# Designing a minibinder against a Streptomyces anti-sigma factor antagonist

The target, an anti-sigma factor antagonist from Streptomyces, posed a problem of mixed chemistry. Its site combined nonpolar helical surfaces with polar side chains, charges and loop backbone. A binder had to cover the greasy parts without stranding polar groups away from water. All structures and changes in binding described here came from computation, not measurement.

Target sequence: MTPSPGPEAHTASDSAPQVDADSLLPTGPTLALASRRGPRHAVVAVDGAIDYHTAPQLLGHLATTEMQKVPLLILDLTQADFCDSSALGAFVEMHRRRSDAGHRFALTGVQPEVRRILELTRLTSVLPLHETVKDVLSED

Starting binder sequence: PFSLGSLEDMLRVAPLLVDFFNRNPDFSDDPEEAIEEFRRFLDQYEDVDPEVYEYAERLFREYLRQR

This is the structural model for those sequences.
């Protein structure tokens, strides 16, 4: 009887162990983020995949008090080699939060496949696409 | 009603389009063949809301028209 829910023991221990999910393990899927901040803007460069496992980490980083303080937050996706619907959800949620605060959120370097989807779904009306960080800053 | 301008409705459809483009990056240049490829892809999903299915197909047709 006990061996049928063998994976159940792992889930039952979720309340005790602190590091047991691949998103929390050093060898699991990770998202590398590099941030540069100035008094009027911040640039967050993304390296890797934005998907179900990593989108919460990205959203949490973008939502920190330090990132919320700047009037312009730029997400540089030049090195983001994969985005799925979880990534789109995170982008829209960040846009919504920043718009509610009277601040800007901009995407740059979006890969061709993701660009197609944003244009097709008309999400570019909410998430205007720019080619480079410099292009966004020249509008400010 | 289902609206192309509704952000919530767009987010219900976007996963289907994302998944199609990710799995079929070289779909046909011929619009009629591309539509059939997209329909076959959508048919793999058993629980898709009929309105979402129809909306996704209309968006894909519009994309093909504008390309």
């Amino acid at each position: 009887m006990t061996p049928s829910p063998g994976p159940e023991a792992h889930t039952a221990s979720d309340s005790a162990p602190q590091v047991d999910a691949d998103s929390l393990l050093p060898t699991g899927p990770t998202l590398a983020l590099a941030s540069r901040r100035g008094p009027r803007h911040a640039v967050v460069a993304v390296d890797g995949a934005i998907d179900y496992h990593t989108a919460p980490q990205l959203l949490g980083h973008l939502a920190t008090t330090e990132m919320q303080k700047v009037p312009l937050l730029i997400l540089d996706l030049t090195q983001a080699d994969f985005c799925d619907s979880s990534a789109l959800g995170a982008f829209v949620e960040m846009h919504r939060r920043r718009s509610d605060a009277g601040h800007r959120f901009a995407l740059t370097g979006v890969q061709p496949e993701v660009r197609r989807i944003l244009e097709l779904t008309r999400l570019t009306s909410v998430l205007p696409l720019h080619e480079t960080v410099k292009d966004v800053l020249s509008e400010d | 009603p289902f609206s192309l301008g509704s952000l919530e409705d767009m987010l219900r459809v976007a996963p289907l389009l994302v998944d199609f483009f990710n799995r079929n990056p070289d779909f046909s240049d011929d619009p009629e063949e591309a539509i059939e490829e997209f329909r076959r892809f959508l048919d793999q999903y058993e629980d898709v809301d009929p309105e979402v299915y129809e909306y996704a197909e209309r968006l894909f047709r519009e994309y093909l028209r504008q390309r």

The 67-residue binder lay against the site mainly through its first helix, assisted by its third. Each variant was made from, and compared with, the current lead, initially this starting design.

## p.Leu4Tyr

For the binder carrying p.Leu4Tyr, predicted association was on par with the current lead. Leu4, in a binder loop, only grazed target Arg122, and tyrosine found no stable partner. The change was dropped.

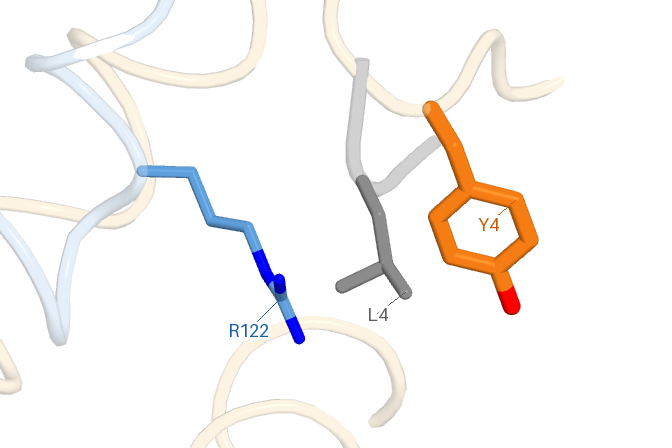
The p.Leu4Tyr change near target Arg122, with the old side chain gray, the new one orange and target residues blue. In every panel, a dashed line is a polar contact in that particular model; the text counts only contacts that most of the models share.

## p.Met10Ile

Following p.Met10Ile, the complex showed improved predicted binding. In the first helix, methionine had rested against target Arg122 and Leu123, whereas isoleucine met Thr121. Binder Leu11 also gained target Leu88, and binder Tyr63 gained target Glu119. A compact, branched side chain may have seated the helix more snugly. This became the current lead.

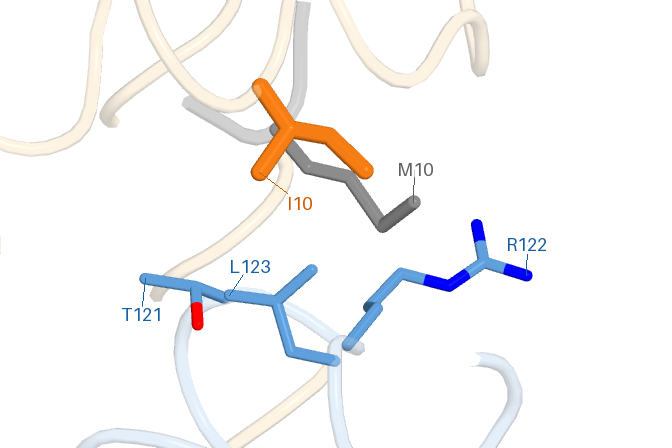
The p.Met10Ile change with target Thr121, Arg122 and Leu123.

## p.Ile10Ala

With p.Ile10Ala applied, predicted binding was reduced. Alanine still reached target Thr121 and added Leu123, but the binder shifted. Despite new third-helix contacts, its Leu17 and Phe21 lost target Leu120. A lone methyl group probably filled this space too poorly, and Ile10 stayed.

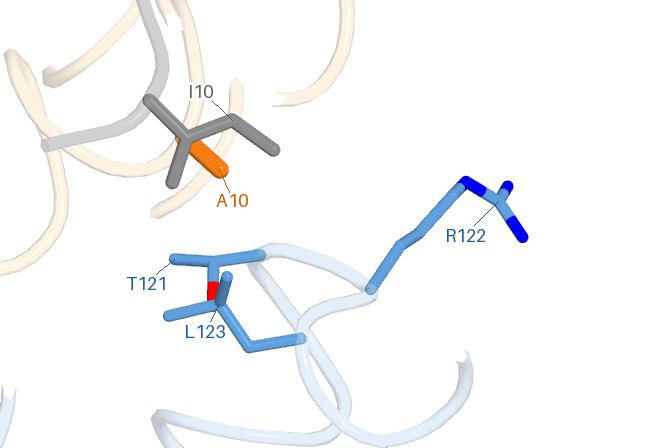
The p.Ile10Ala change with target Thr121, Arg122 and Leu123.

## p.Pro15Gln

Given p.Pro15Gln, the binder was expected to bind far better. Proline, in the first helix, had simply leaned on target Ser85. Glutamine kept that contact, hydrogen-bonded to the Ser85 backbone and reached Leu88. The binder repositioned, bringing its Ala14, Leu17 and Val18 against target Thr121, Ile117 and Leu88 respectively, while giving up some Leu120 contact and a salt bridge to target Arg122.

Proline lacks a backbone NH and strains a helix, so the gain plausibly reflected both a more regular helix and the new hydrogen bond. This became the current lead.

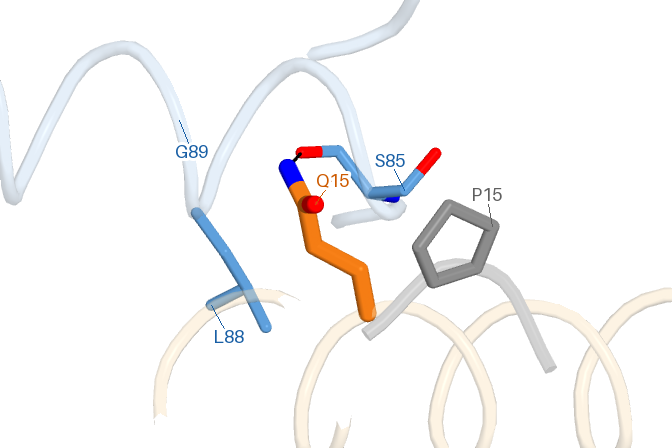
The p.Pro15Gln change with target Ser85, Leu88 and Gly89.

## p.Leu11Lys, p.Ala14Val, p.Val18Met and p.Arg67His

The short version for these changes: far worse predicted binding. No reliable arrangement of the complex emerged. Binder Leu11 had covered target Leu88, Gly89 and Val92, a poor place for lysine's charge. Enlarging binder Ala14 and Val18 may also have crowded the interface, so blame could not be assigned. None was kept.

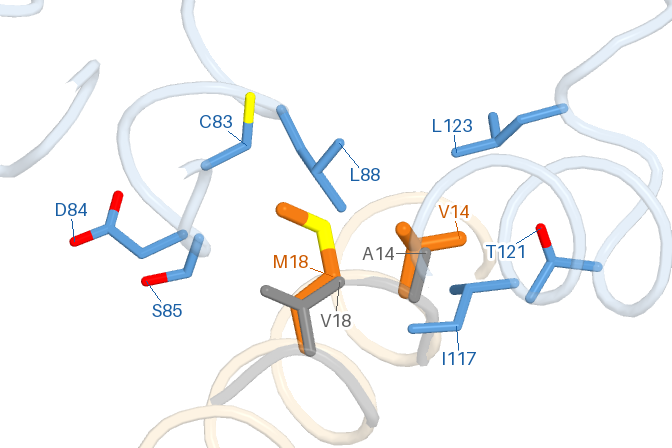
The p.Val18Met and p.Ala14Val changes, overlaid on the earlier pose, near target Leu88, Ile117 and Thr121.

## p.Ile10Leu

For the binder carrying p.Ile10Leu, predicted association matched the current lead. Isoleucine had by now been touching target Thr121 and Leu123; leucine retained only Leu123. Either branched isomer apparently supplied enough nonpolar bulk, and Ile10 remained.

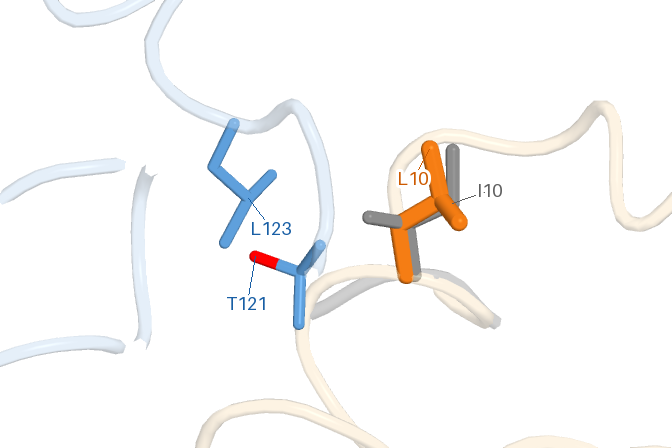
The p.Ile10Leu change with target Thr121 and Leu123.

## p.Leu7Trp, p.Asn22Tyr, p.Tyr63Glu and p.Arg67Gln

Following these changes, the complex showed severely impaired predicted binding. Binder Trp7 extended beyond target Val92 to Arg96 and Val126, but binder Tyr22 lost asparagine's hydrogen bond to the target Cys83 backbone. Binder Glu63 formed a salt bridge with target Arg116, giving up tyrosine's backbone hydrogen bond there and its contact with Leu120. The losses perhaps outweighed the additions, and the set was discarded.

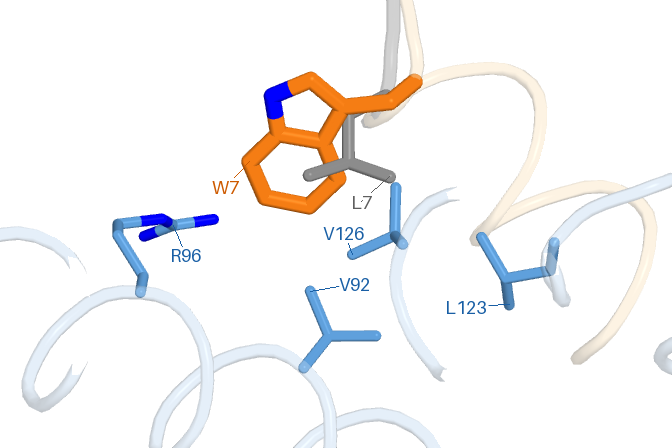
The p.Leu7Trp change with target Val92, Arg96, Leu123 and Val126.

## p.Ile35Met

With p.Ile35Met applied, modelled binding was maintained. Neither side chain at this second-helix position engaged the target consistently, and the current lead stood.

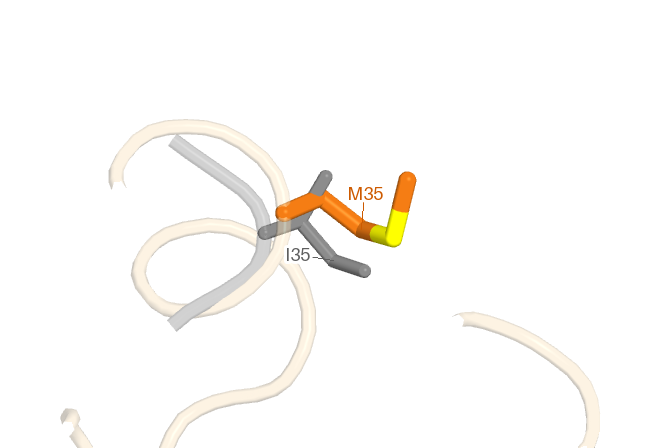
The p.Ile35Met change, with no target residue close enough to draw.

## p.Ile10Pro, p.Leu11Glu, p.Ala14Ile and p.Gln66Arg

Given these changes, the binder was expected to bind far worse. It could not be placed reliably on the target. Proline may have distorted the first helix, while glutamate put a charge where binder Leu11 had met nonpolar surface. Their effects could not be separated from the other changes, and all were dropped.

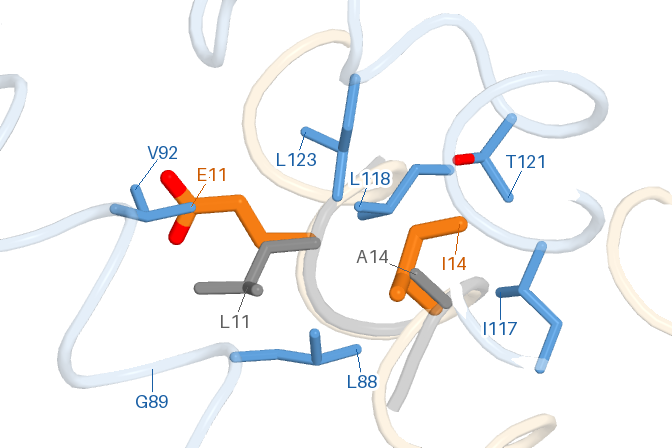
The p.Leu11Glu and p.Ala14Ile changes, overlaid on the earlier pose, near target Leu88, Val92 and Thr121.

## p.Gln15Lys, p.Tyr53Arg, p.Arg58Glu and p.Leu59Val

The short version for this set: binding was predicted to be much weaker. Binder Lys15 still lay against target Ser85 and Leu88 but lacked glutamine's hydrogen bond, a plausible contributor. Binder Val59 added target Leu120 to Thr121, while positions 53 and 58 stayed out of contact. Binder Leu7 and Leu11 lost target Val92 and Gly89 respectively. Nothing was carried forward.

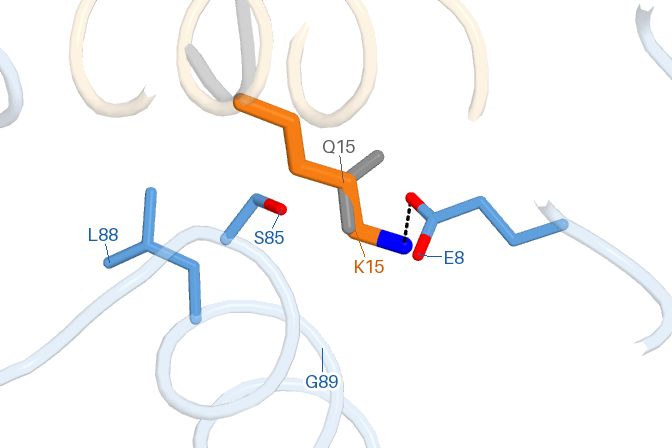
The p.Gln15Lys change, with the old binder overlaid on the new pose, near target Ser85, Leu88 and Gly89.

## p.Ala14Ile, p.Val18Ile, p.Asn22Tyr and p.Gln66Trp

For the binder carrying these changes, predicted association was disfavored relative to the current lead. Binder Ile14 touched more of the target than alanine had, and Trp66 reached target Pro112 and Arg116. However, the binder moved: its Ile18 left target Asp84, Leu88 and Ile117 for Phe82 and Cys83, its Tyr22 disengaged, and its Leu7 and Leu11 lost target Val92. Extra bulk may have levered the helix out of place. The set was rejected.

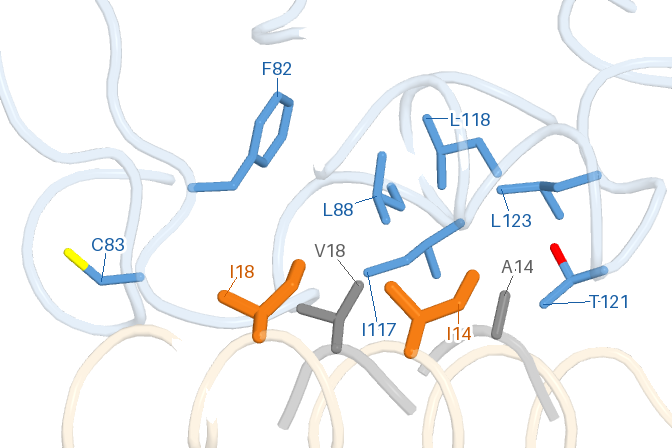
The p.Ala14Ile and p.Val18Ile changes near target Phe82, Cys83, Ile117 and Thr121.

## p.Asn22Asp

Following p.Asn22Asp, the complex showed impaired predicted binding. Aspartate still touched target Phe82 but lost the hydrogen bond to the Cys83 backbone. Binder Asp19 also lost its bond to the target Ser85 backbone, although binder Phe2 gained target Ser125 and Val126. Aspartate resembles asparagine in shape but lacks its amide donor and adds a charge near target Asp84, either of which could explain the loss. Asn22 stayed.

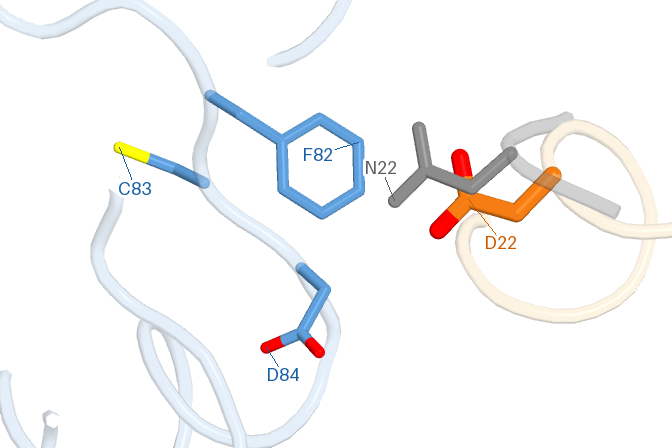
The p.Asn22Asp change with target Phe82, Cys83 and Asp84.

## p.Phe2Leu

With p.Phe2Leu applied, predicted binding was maintained. Neither side chain in this binder loop held a lasting target contact, and the change was not adopted.

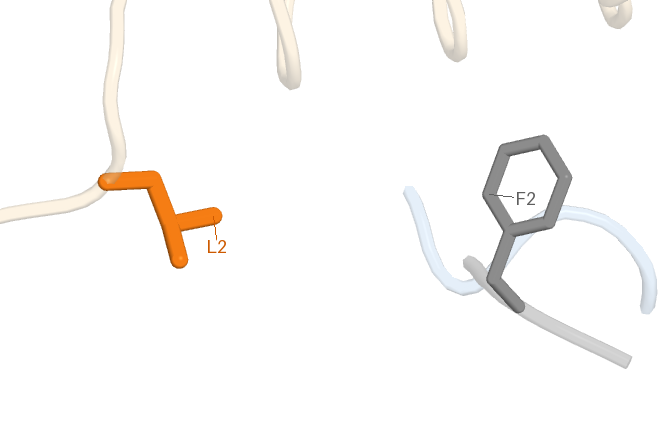
The p.Phe2Leu change, with the old binder overlaid on the new pose and no target residue close enough to draw.

## p.Asp19Arg, p.Phe21Val, p.Asn22Asp and p.Arg67Leu

Given these changes, the binder was expected to bind worse. Binder Arg19 hydrogen-bonded to target Ser85 but lost aspartate's bond to its backbone, and binder Asp22 again missed the target Cys83 backbone. Binder Val21 only brushed target Ile117, and binder Tyr63 lost its backbone bond with target Arg116. Since p.Asn22Asp was unfavorable alone, the others' contributions remained unclear. None was kept.

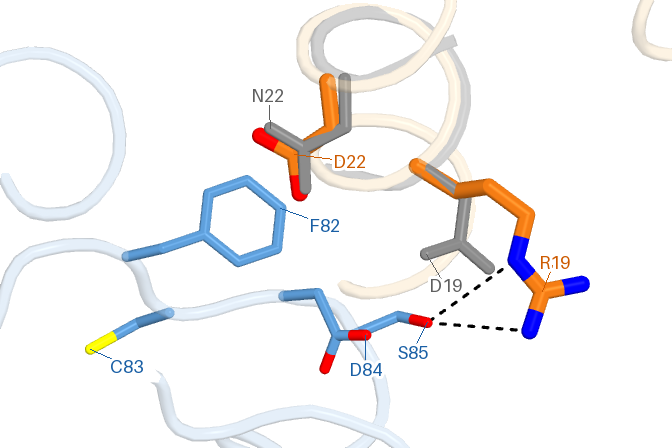
The p.Asp19Arg and p.Asn22Asp changes with target Phe82, Cys83, Asp84 and Ser85.

## p.Phe21Arg, p.Arg23Glu, p.Asp26Asn and p.Tyr55Glu

The short version for this group: better predicted binding. Binder Phe21 had rested on target Ile117, whereas arginine only skimmed Glu113. The other positions made no persistent target contact before or after. The contacts did not explain the gain, although longer-range electrostatics might have contributed. All four changes entered the current lead.

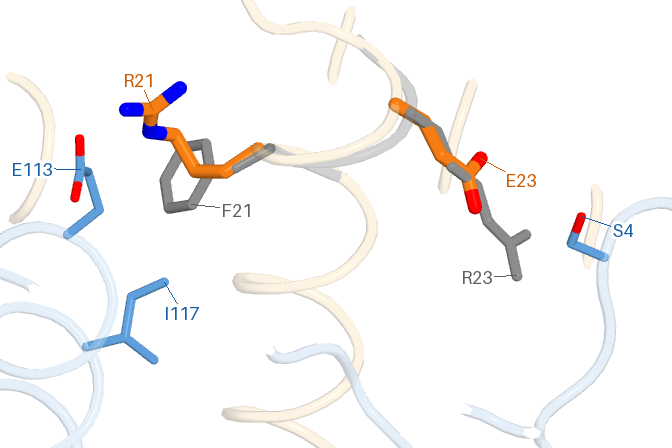
The p.Phe21Arg and p.Arg23Glu changes with target Ser4, Glu113 and Ile117.

## p.Gln15Glu, p.Leu17Arg, p.Gln44Val and p.Glu62Tyr

For the binder carrying these changes, predicted association was strongly disfavored, and no dependable pose was found. Binder Glu15 lacked the amide donor that had probably served the target Ser85 backbone, while binder Arg17 put a charge where leucine had met target Ile117. Binder Tyr62 also replaced a glutamate that had touched target Leu120. No single cause was isolated, and the set was dropped.

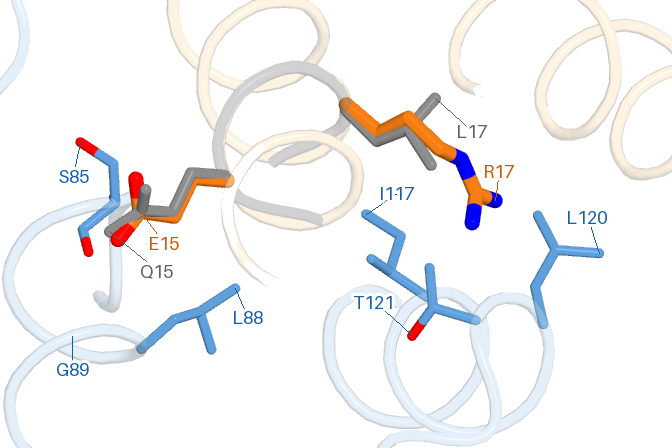
The p.Leu17Arg and p.Gln15Glu changes, overlaid on the earlier pose, near target Ser85, Leu88 and Ile117.

## p.Phe2Tyr

Following p.Phe2Tyr, the complex showed unchanged predicted binding. Tyrosine settled against target Val126, whereas phenylalanine had grazed Thr121 and Arg122. This peripheral contact apparently added little, and Phe2 remained.

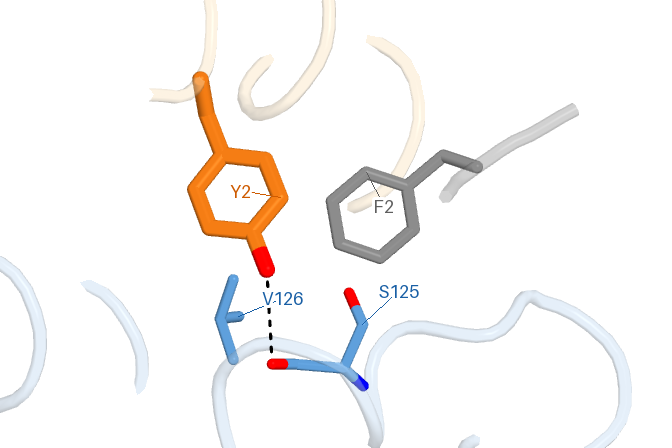
The p.Phe2Tyr change, with the old binder overlaid on the new pose, near target Ser125 and Val126.

## p.Ala14Leu, p.Val18Leu, p.Arg21Asn and p.Asn22Tyr

With these changes applied, predicted binding was greatly reduced. Binder Leu14 added target Ser85, Ile117 and Leu118, and binder Asn21 touched Ile117. However, binder Leu18 traded target Asp84 and Leu88 for Val114, binder Tyr22 lacked the Cys83 bond, and binder Leu7, Ile10 and Leu11 each lost a partner. Larger side chains again seemed to disturb their neighbors, and none was retained.

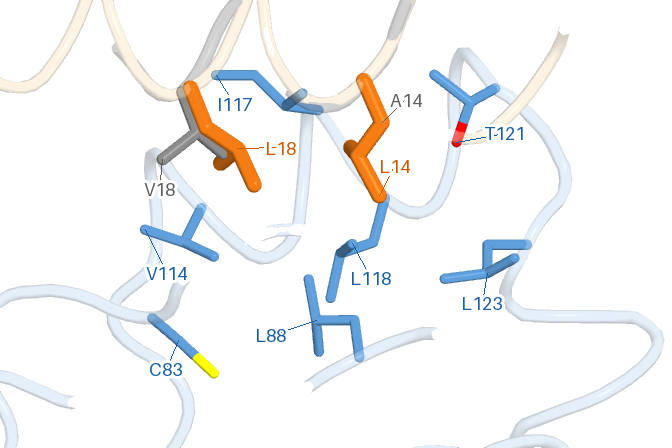
The p.Val18Leu and p.Ala14Leu changes, with the old binder overlaid on the new pose, near target Leu88, Val114, Ile117 and Thr121.

## p.Pro1Glu, p.Ile10Val, p.Asp19Glu and p.Arg67Lys

Given these changes, the binder was expected to bind worse. Binder Val10 kept isoleucine's partners, and the terminal positions lost only glancing contacts. Binder Glu19 escaped the like charge of target Asp84 but lost the bond to the Ser85 backbone, while binder Asn22 lost its bond to target Cys83. The longer side chain may have upset this polar network, though it was not tested alone. The set was rejected.

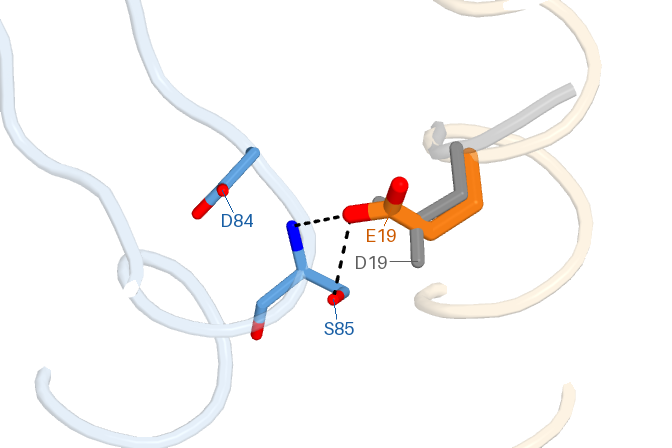
The p.Asp19Glu change with target Asp84 and Ser85.

## The final design

The best design combined p.Met10Ile, p.Pro15Gln, p.Phe21Arg, p.Arg23Glu, p.Asp26Asn and p.Tyr55Glu. It was predicted to bind far better than the start, with a confidently modelled interface.

Final binder sequence: PFSLGSLEDILRVAQLLVDFRNENPNFSDDPEEAIEEFRRFLDQYEDVDPEVYEEAERLFREYLRQR

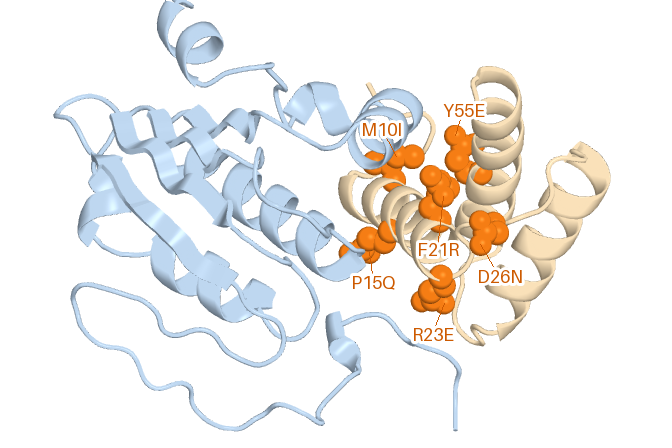
The final complex, with the target pale blue, the binder pale orange and side chains differing from the start shown as orange spheres.

## What this target wants from a binder

The predictions favored a closely fitted nonpolar face on the binder's first helix: Leu7 and Leu11 over target Val92, isoleucine or leucine at 10 beside target Leu123, small Ala14 against target Thr121, and Leu17 and Val18 on target Ile117. From the third helix, Leu59, Glu62 and Tyr63 covered target Leu120, and binder Glu8 paired with target Arg96 at the edge.

They also favored precisely placed hydrogen bonds, with binder Gln15 and Asp19 engaging target Ser85 and binder Asn22 engaging the target Cys83 backbone. The tested changes at binder positions 2, 4 and 35 mattered little.

Single changes argued against proline at binder position 15, alanine at 10 and aspartate at 22. Less certainly, because they came in combinations, the predictions disfavored charges at 11, 15 or 17, extra bulk at 14 and 18, and replacing Asp19 or Tyr63.